# A helical minibinder for a Rab-GAP TBC domain

The target is the Rab-GAP TBC domain of human growth hormone-regulated TBC protein 1: GVPLEHRARVWMVLSGAQAQMDQNPGYYHQLLQGERNPRLEDAIRTDLNRTFPDNVKFRKTTDPCLQRTLYNVLLAYGHHNQGVGYCQGMNFIAGYLILITNNEEESFWLLDALVGRILPDYYSPAMLGLKTDQEVLGELVRAKLPAVGALMERLGVLWTLLVSRWFICLFVDILPVETVLRIWDCLFNEG

The starting binder has 83 residues: MKKIIKFIRFARKVWEIFEEEFENPLKGLLILISITYYNLNGEKPDIEELLTKSDEEVEELMKEILSKFDGDTIKKLKKKIFN

Co-folded model of the target and the binder:
């Protein structure tokens, strides 16, 4: 795989996030200084303490604390894309971006690449993109092993819940880290 | 239209990575199902052990673990979805 430091730079270039950041100096910080939105802030705070609680870098007692960085990135994104605001699951995505990039603003622009361009309609209320991927995965499973496909059809709602859990957080803390990063390499390379 | 094409392909890209990484892409699915189930019970599966399973064992384990999702487990999943 790509070394972690190198991976962040490749992601920034291939996703278009670097170009967006270069074309919008000061914009990220402007989003942080904007009018407060209590509902957005409350939604984000609900998930902050649940995001990587065993990682010392995210503990409130650590200085610097990445929980504050995570809060800022999610807040800025919700202000930037009011149609999405904050969707549960984005906390894990942003947290991974922060850990990988070690850069608050780059994390914002990479999050924007994923949520705003690469995965259209994943985080909108209709979630059409997510539903489409659920159907495609089901087809792949049925083609490979009809017996398991039939079981999943009988389970109905359970299958939908499982796939939603996996895809909405882009497999963070579900698959092994290196597998998650390979999946993300593919996502950012297509942006 | 470009957006729609990308939606359709993401699950396929995940499947292809599973094929490359695990040889049998259903092992990737088994890992996903196993981690999801055991995390709901505060446990962690032994991923290295799951990777040693034969294709036939993968099928049987998926059926076994999926059968463990009862009404209470499904309620927990709904509460913890996106956590």
């Amino acid at each position: 795989g790509v070394p972690l430091e190198h991976r962040a730079r490749v992601w920034m270039v291939l996703s278009g996030a670097q170009a967006q950041m270069d074309q919008n100096p000061g914009y990220y910080h402007q989003l942080l200084q904007g009018e407060r939105n209590p509902r957005l802030e409350d939604a984000i705070r609900t998930d902050l303490n649940r995001t990587f609680p065993d990682n010392v870098k995210f503990r409130k007692t650590t200085d610097p604390c990445l929980q504050r960085t995570l809060y800022n990135v999610l807040l800025a994104y919700g202000h930037h894309n009011q149609g999405v605001g904050y969707c549960q699951g984005m906390n894990f995505i942003a947290g991974y971006l922060i850990l990988i990039t070690n850069n608050e603003e780059e994390s914002f622009w990479l999050l924007d690449a994923l949520v705003g361009r690469i995965l259209p309609d994943y985080y909108s209320p209709a979630m059409l993109g997510l539903k489409t991927d659920q159907e495609v995965l089901g087809e792949l499973v049925r083609a490979k092993l009809p017996a398991v496909g039939a079981l999943m059809e009988r389970l109905g709602v359970l299958w939908t819940l499982l796939v939603s859990r996996w895809f909405i957080c882009l497999f963070v803390d579900i698959l092994p880290v290196e597998t998650v990063l390979r999946i993300w390499d593919c996502l950012f390379n297509e942006g | 239209m470009k957006k729609i094409i990308k939606f359709i392909r993401f699950a396929r890209k995940v499947w292809e990575i599973f094929e490359e990484e695990f040889e049998n892409p259903l092992k990737g699915l088994l890992i996903l199902i196993s981690i999801t189930y055991y995390n709901l019970n505060g446990e962690k599966p032994d991923i290295e052990e799951l990777l040693t399973k034969s294709d036939e064992e993968v099928e049987e384990l998926m059926k076994e673990i999926l059968s463990k999702f009862d009404g209470d487990t499904i309620k927990k999943l709904k509460k913890k979805i996106f956590n």

The site is largely helical and hydrophobic. Binder helix 1 lies across target F167, F171 and I183, with the charged D133 and R182 alongside. Helix 2 meets target W166 and the loop bearing I174 and L175, while helices 4 and 5 cover target L151, L155 and L161.

All structures and binding effects described here are computed, not measured. Mutations always refer to the binder, and each variant is built on and compared with the running best.

## The W166 patch and the surface beneath helix 1

L32A shortens a leucine that touches target W166, F171, I174 and L175. The mutation is computed to be favorable and gives the new running best. Alanine retains only W166, while binder I35 gains target L175. A smaller side chain plausibly lets helix 2 settle more comfortably against this patch.

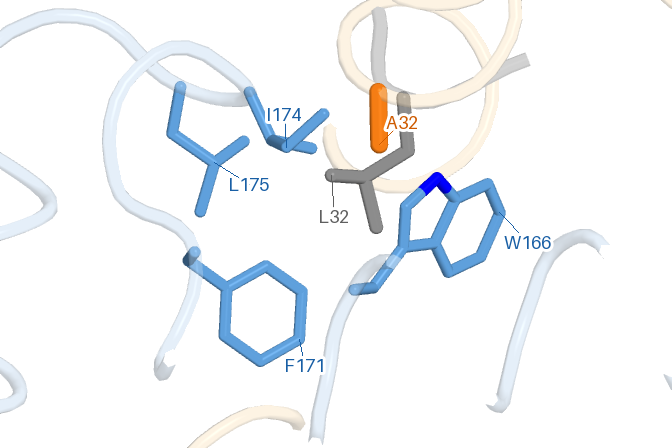
L32A, with the old side chain gray, the new one orange, and target W166, F171, I174 and L175 blue. Here and below, any dashes link polar atoms that lie close in one sampled model; a bond that most other predictions lack is treated as absent in the text.

F7G removes a helix 1 ring that has no lasting partner in the running best. The computed effect is neutral, and the mutation is set aside. Glycine merely grazes target E190; apparently there is little to lose here.

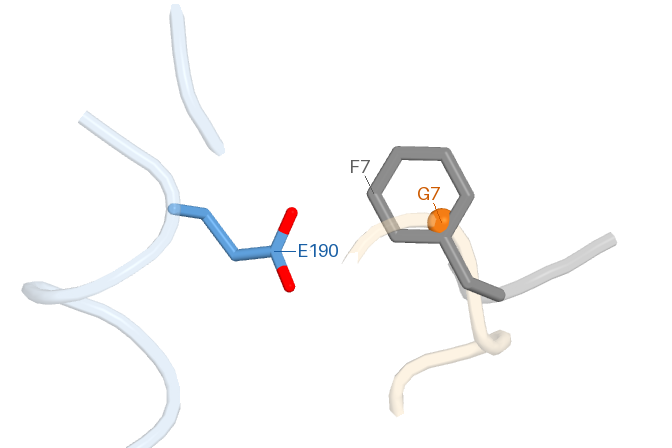
F7G beside target E190.

F10V+R12I+E21D+F82L alters binder F10, nestled among target L119, Y122, F167 and L187, and E21, which pairs with target R182. R12 skims target V136 and L140, and F82 touches target L161. The variant is computed to be neutral and is not kept. Valine retains F167 but loses most of the pocket, aspartate preserves the salt bridge, and L82 disengages. The contacts do not explain why these losses are tolerated.

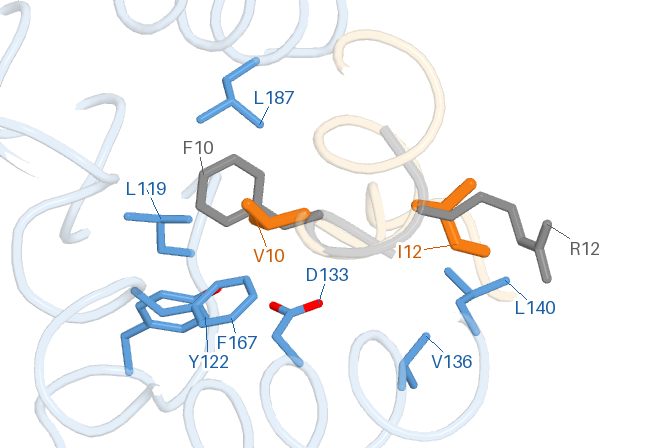
F10V+R12I among target L119, Y122, V136, L140 and F167.

F7K+F10L+A32L+T52K changes the same pocket ring, the alanine on target W166 and two noncontacting residues. This combination is computed to be unfavorable and is dropped. L10 reaches less of the pocket, while L32 regains target F171, I174 and L175. Since the opposite change at position 32 is favored alone, renewed bulk there is the likelier cause.

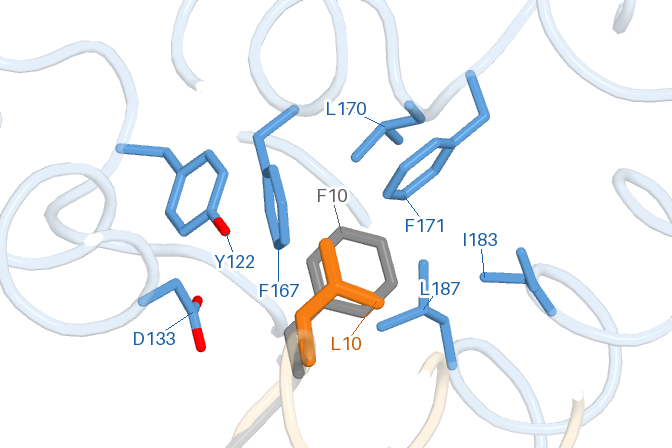
F10L among target Y122, F167, L170, F171 and L187.

K63E reverses the charge of a helix 4 lysine resting on target L151. It is computed to make no appreciable difference, so the running best stands. Glutamate keeps L151 and adds a salt bridge to target R154, whose benefit may be offset by the cost of shedding water.

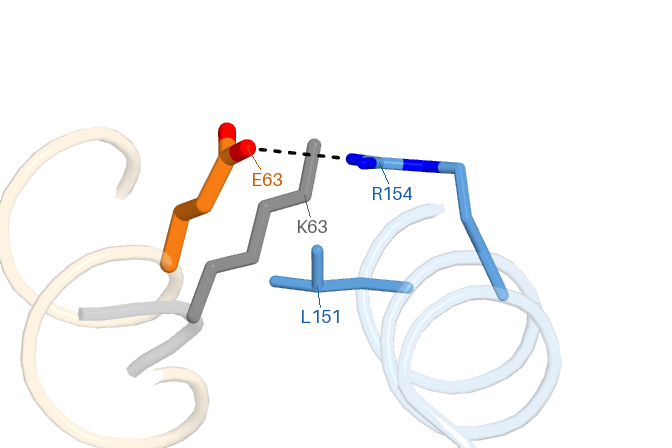
K63E with target L151 and R154.

F10R+K13G+I33F+N83D replaces the pocket ring, an isoleucine on target W166, and residues brushing target E190 (K13) and Q88 (N83). The result is computed to be neutral and is not retained. The binder shifts, R10 forms salt bridges with target D133 and E190, and F33 adds target W159 and L162. These gains may balance the lost pocket packing.

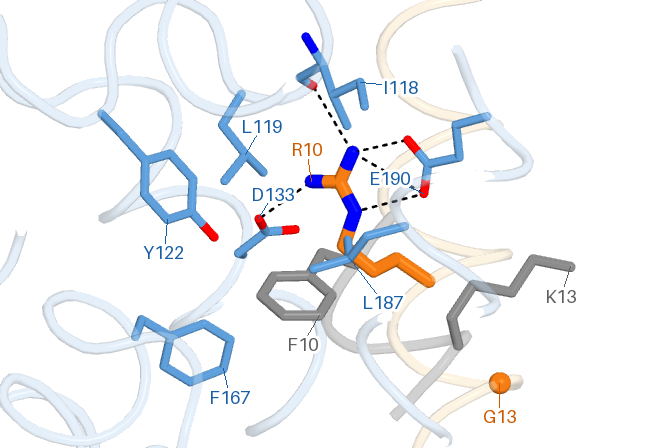
F10R+K13G near target I118, D133, L187 and E190.

I4Q+F10L+A32V+I47V again changes the pocket ring and the alanine on target W166, along with noncontacting I4 and I47, which grazes target P176. Computed to be unfavorable, it is discarded. L10 covers less of the pocket, and V32 extends to target I174 and L175. Even valine may be too bulky at position 32, although its effect is not isolated.

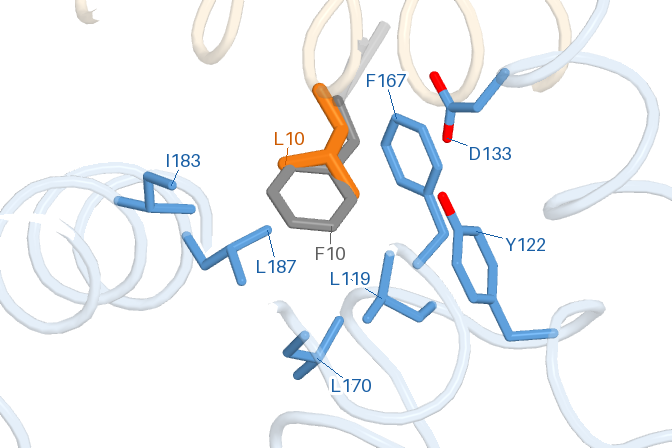
F10L with target L119, Y122, F167 and L187.

F10L+R12E+E21F+F82Y combines the pocket substitution with changes to residues near target L140 (R12), R182 (E21) and L161 (F82). It is computed to be neutral and goes no further. F21 trades the salt bridge for packing along target E178, T179 and R182, and Y82 hydrogen-bonds to the backbone of target R165. That F10L is tolerated here points toward position 32 in the two earlier setbacks.

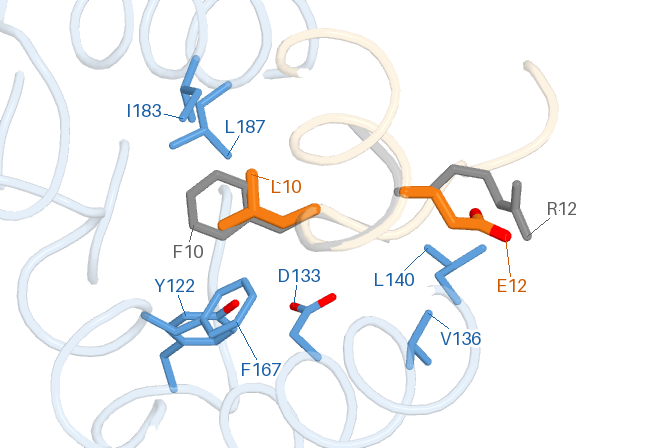
F10L+R12E near target Y122, V136, L140 and F167.

## Around R182 and the I174 loop

I5F+E21K+I35S+K78E changes noncontacting I5, the glutamate bonded to target T179 and R182, an isoleucine against target I174 and L175, and a lysine on target L161. The variant is computed to be slightly favorable and becomes the running best. S35 hydrogen-bonds to the I174 backbone, K21 lies against R182 without the former polar bonds, and E78 keeps L161. A small hydroxyl may suit the loop's accessible backbone, but no single mutation can be credited.

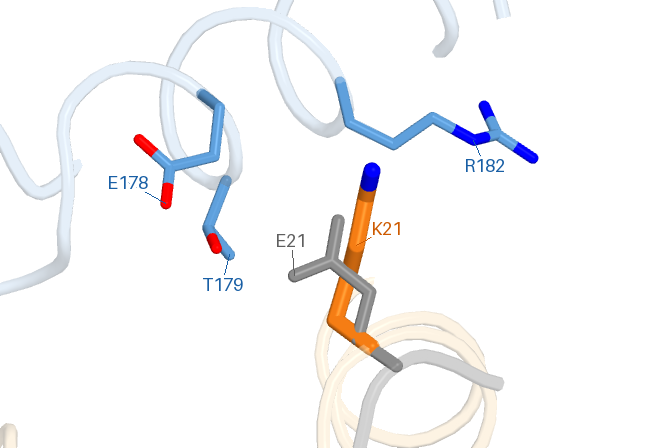
E21K beside target E178, T179 and R182.

W15F+L29W+I33W+S35F alters the tryptophan spanning target L137 to L145, two aliphatic residues on target W166, and the serine at the loop. The change is computed to be strongly unfavorable and is rejected. F15 loses L137, F35 loses the backbone hydrogen bond, and both new tryptophans meet W166. Three added rings probably crowd helix 2, though the smaller ring at position 15 may contribute.

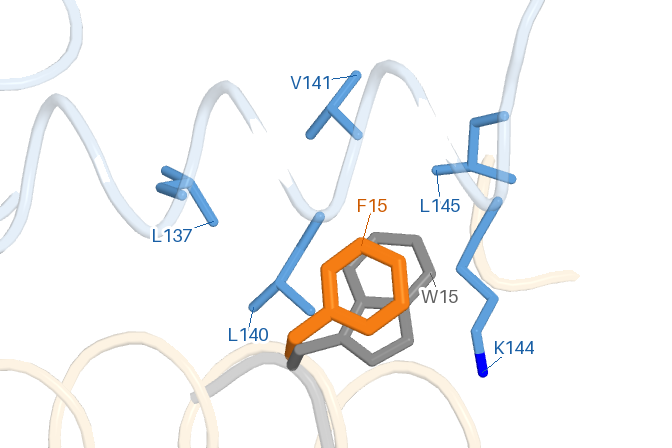
W15F against target L137, L140, V141, K144 and L145.

R12K+E20D+K21D+A32L replaces an arginine on target L140, two residues engaging target R182, and the alanine on target W166. This set is computed to be unfavorable and is left behind. K12 moves to target V136, D20 loses the R182 salt bridge while D21 forms one, and L32 again reaches the loop. Crowding at position 32 remains a consistent explanation.

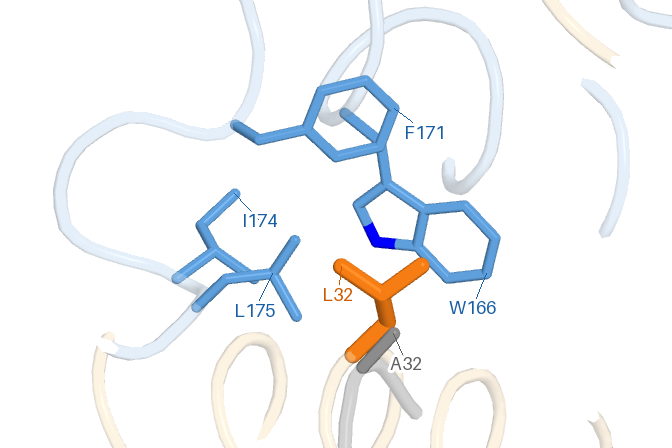
A32L with target W166, F171, I174 and L175.

R9Y+I47W+L77Y+N83Y puts aromatics in place of an arginine paired with target D133, an isoleucine on target P176, a leucine on target L161 and an asparagine near target Q88. It is computed to be slightly unfavorable and is not adopted. Y9 turns to target E190, W47 spreads over the loop, Y83 engages target R50, Q88 and R165, and Y77 loses contact. The lost salt bridge and leucine packing may outweigh the additions.

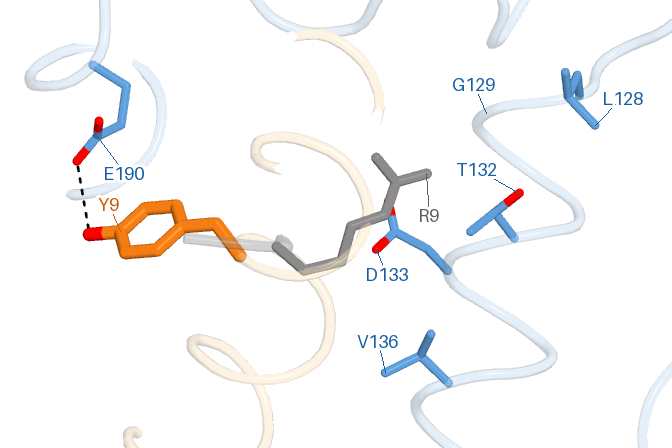
R9Y with target G129, T132, D133 and E190.

K21E+A32L+S35A+T73V changes the residues on target R182, W166 and I174, respectively, plus noncontacting T73. The outcome is computed to be unfavorable, leaving the running best in place. E21 recovers a hydrogen bond to target T179, A35 cannot make serine's bond, and L32 resumes its broader contacts. Both bulk at 32 and the missing hydroxyl could be responsible.

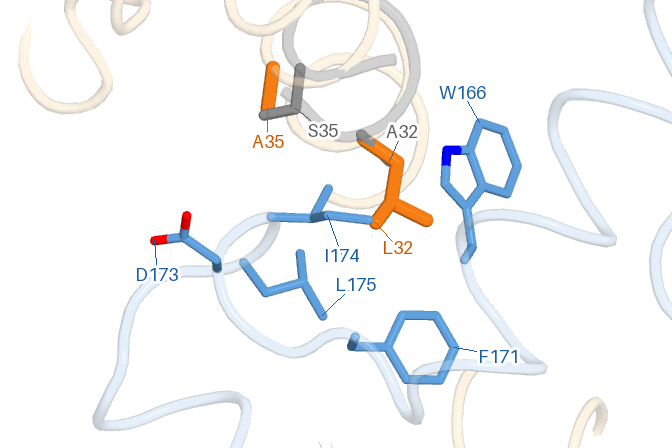
A32L+S35A beside target W166, F171, I174 and L175.

## The L151 helix and the interface margins

K63E, now made in the current running best, again replaces the lysine on target L151. It is computed to be neutral and is not kept. The salt bridge to target R154 reappears, suggesting that this pair offers little net benefit in either background.

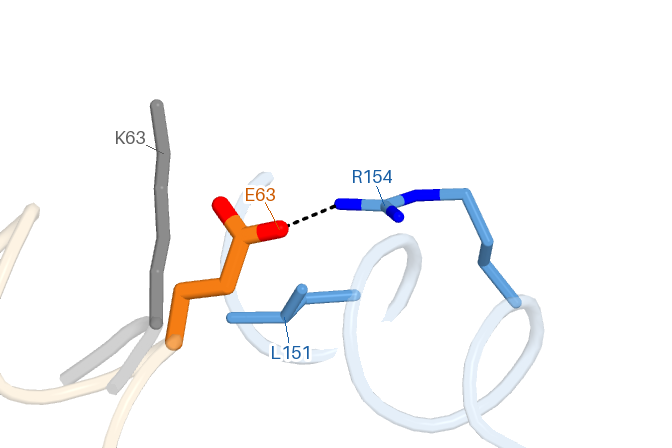
K63E beside target L151 and R154.

V14I+E20Q+M62I+N83Y changes a valine on target F171, the glutamate paired with target R182, and residues skimming target V148 (M62) and Q88 (N83). Together they are computed to be neutral, and none is carried forward. I14 adds target F167, Q20 hydrogen-bonds to R182, I62 settles on V148, and Y83 bonds to target D47 and N91. The loss of binder R9's salt bridge to target D133 may offset these gains.

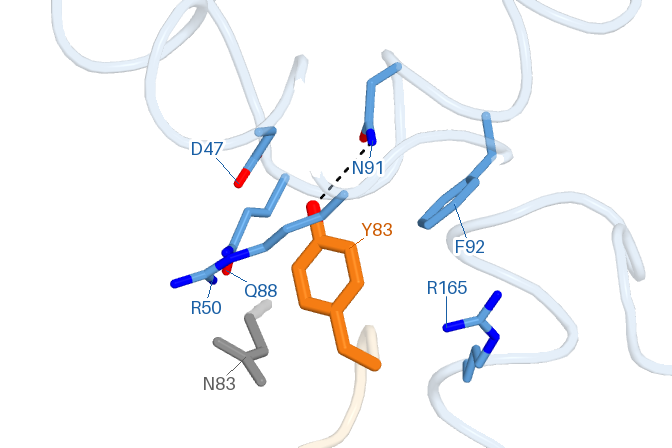
N83Y near target D47, R50, Q88, N91 and F92, with the old binder superimposed on the new pose.

F7G+L61K+K63E+D72E changes three noncontacting residues and the lysine on target L151. This variant is computed to be slightly favorable and is adopted. E63 keeps L151 without bridging to target R154, while binder M62 rests more firmly on target V148 and L151. F7G and K63E are each neutral alone, and the mutated residues gain no contacts, so the benefit may be indirect.

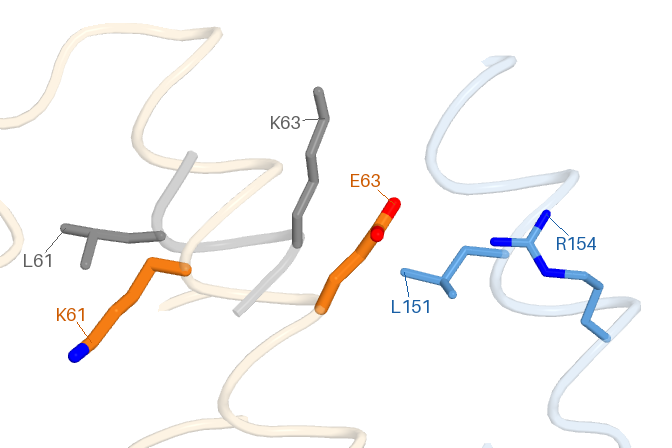
K63E+L61K near target L151 and R154.

## The interface as a whole

The best design carries I5F+F7G+E21K+L32A+I35S+L61K+K63E+D72E+K78E. It is computed to be strongly favorable relative to the start, and its interface is predicted with confidence.

Its sequence is: MKKIFKGIRFARKVWEIFEEKFENPLKGLLIAISSTYYNLNGEKPDIEELLTKSDEEVEEKMEEILSKFDGETIKKLEKKIFN

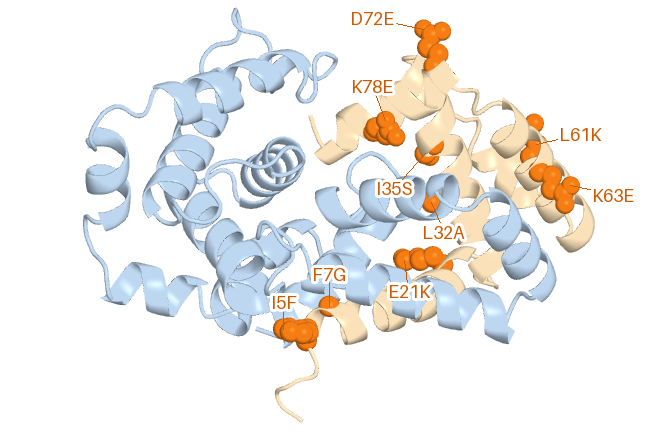
The final complex, with the target pale blue, the binder pale orange and side chains that differ from the start as orange spheres.

The predictions favor a broad hydrophobic face with small side chains where helix 2 meets target W166 and the I174 loop. Alanine at binder position 32 is the clearest preference: every variant that puts leucine or valine there fares worse, despite touching more of the target. Serine at 35 supplies a backbone hydrogen bond, though its benefit is not isolated.

In the model, binder F10, A11, V14 and W15 carry much of the helix 1 packing, while nonpolar M62, L66, L77 and I81 cover the target from V148 to R165. Position 10 tolerates substitution in some combinations, and salt bridges from positions 20, 21 and 63 appear dispensable. The changes to avoid, according to the predictions, are enlarging position 32 and loading helix 2 with aromatic rings while shrinking W15.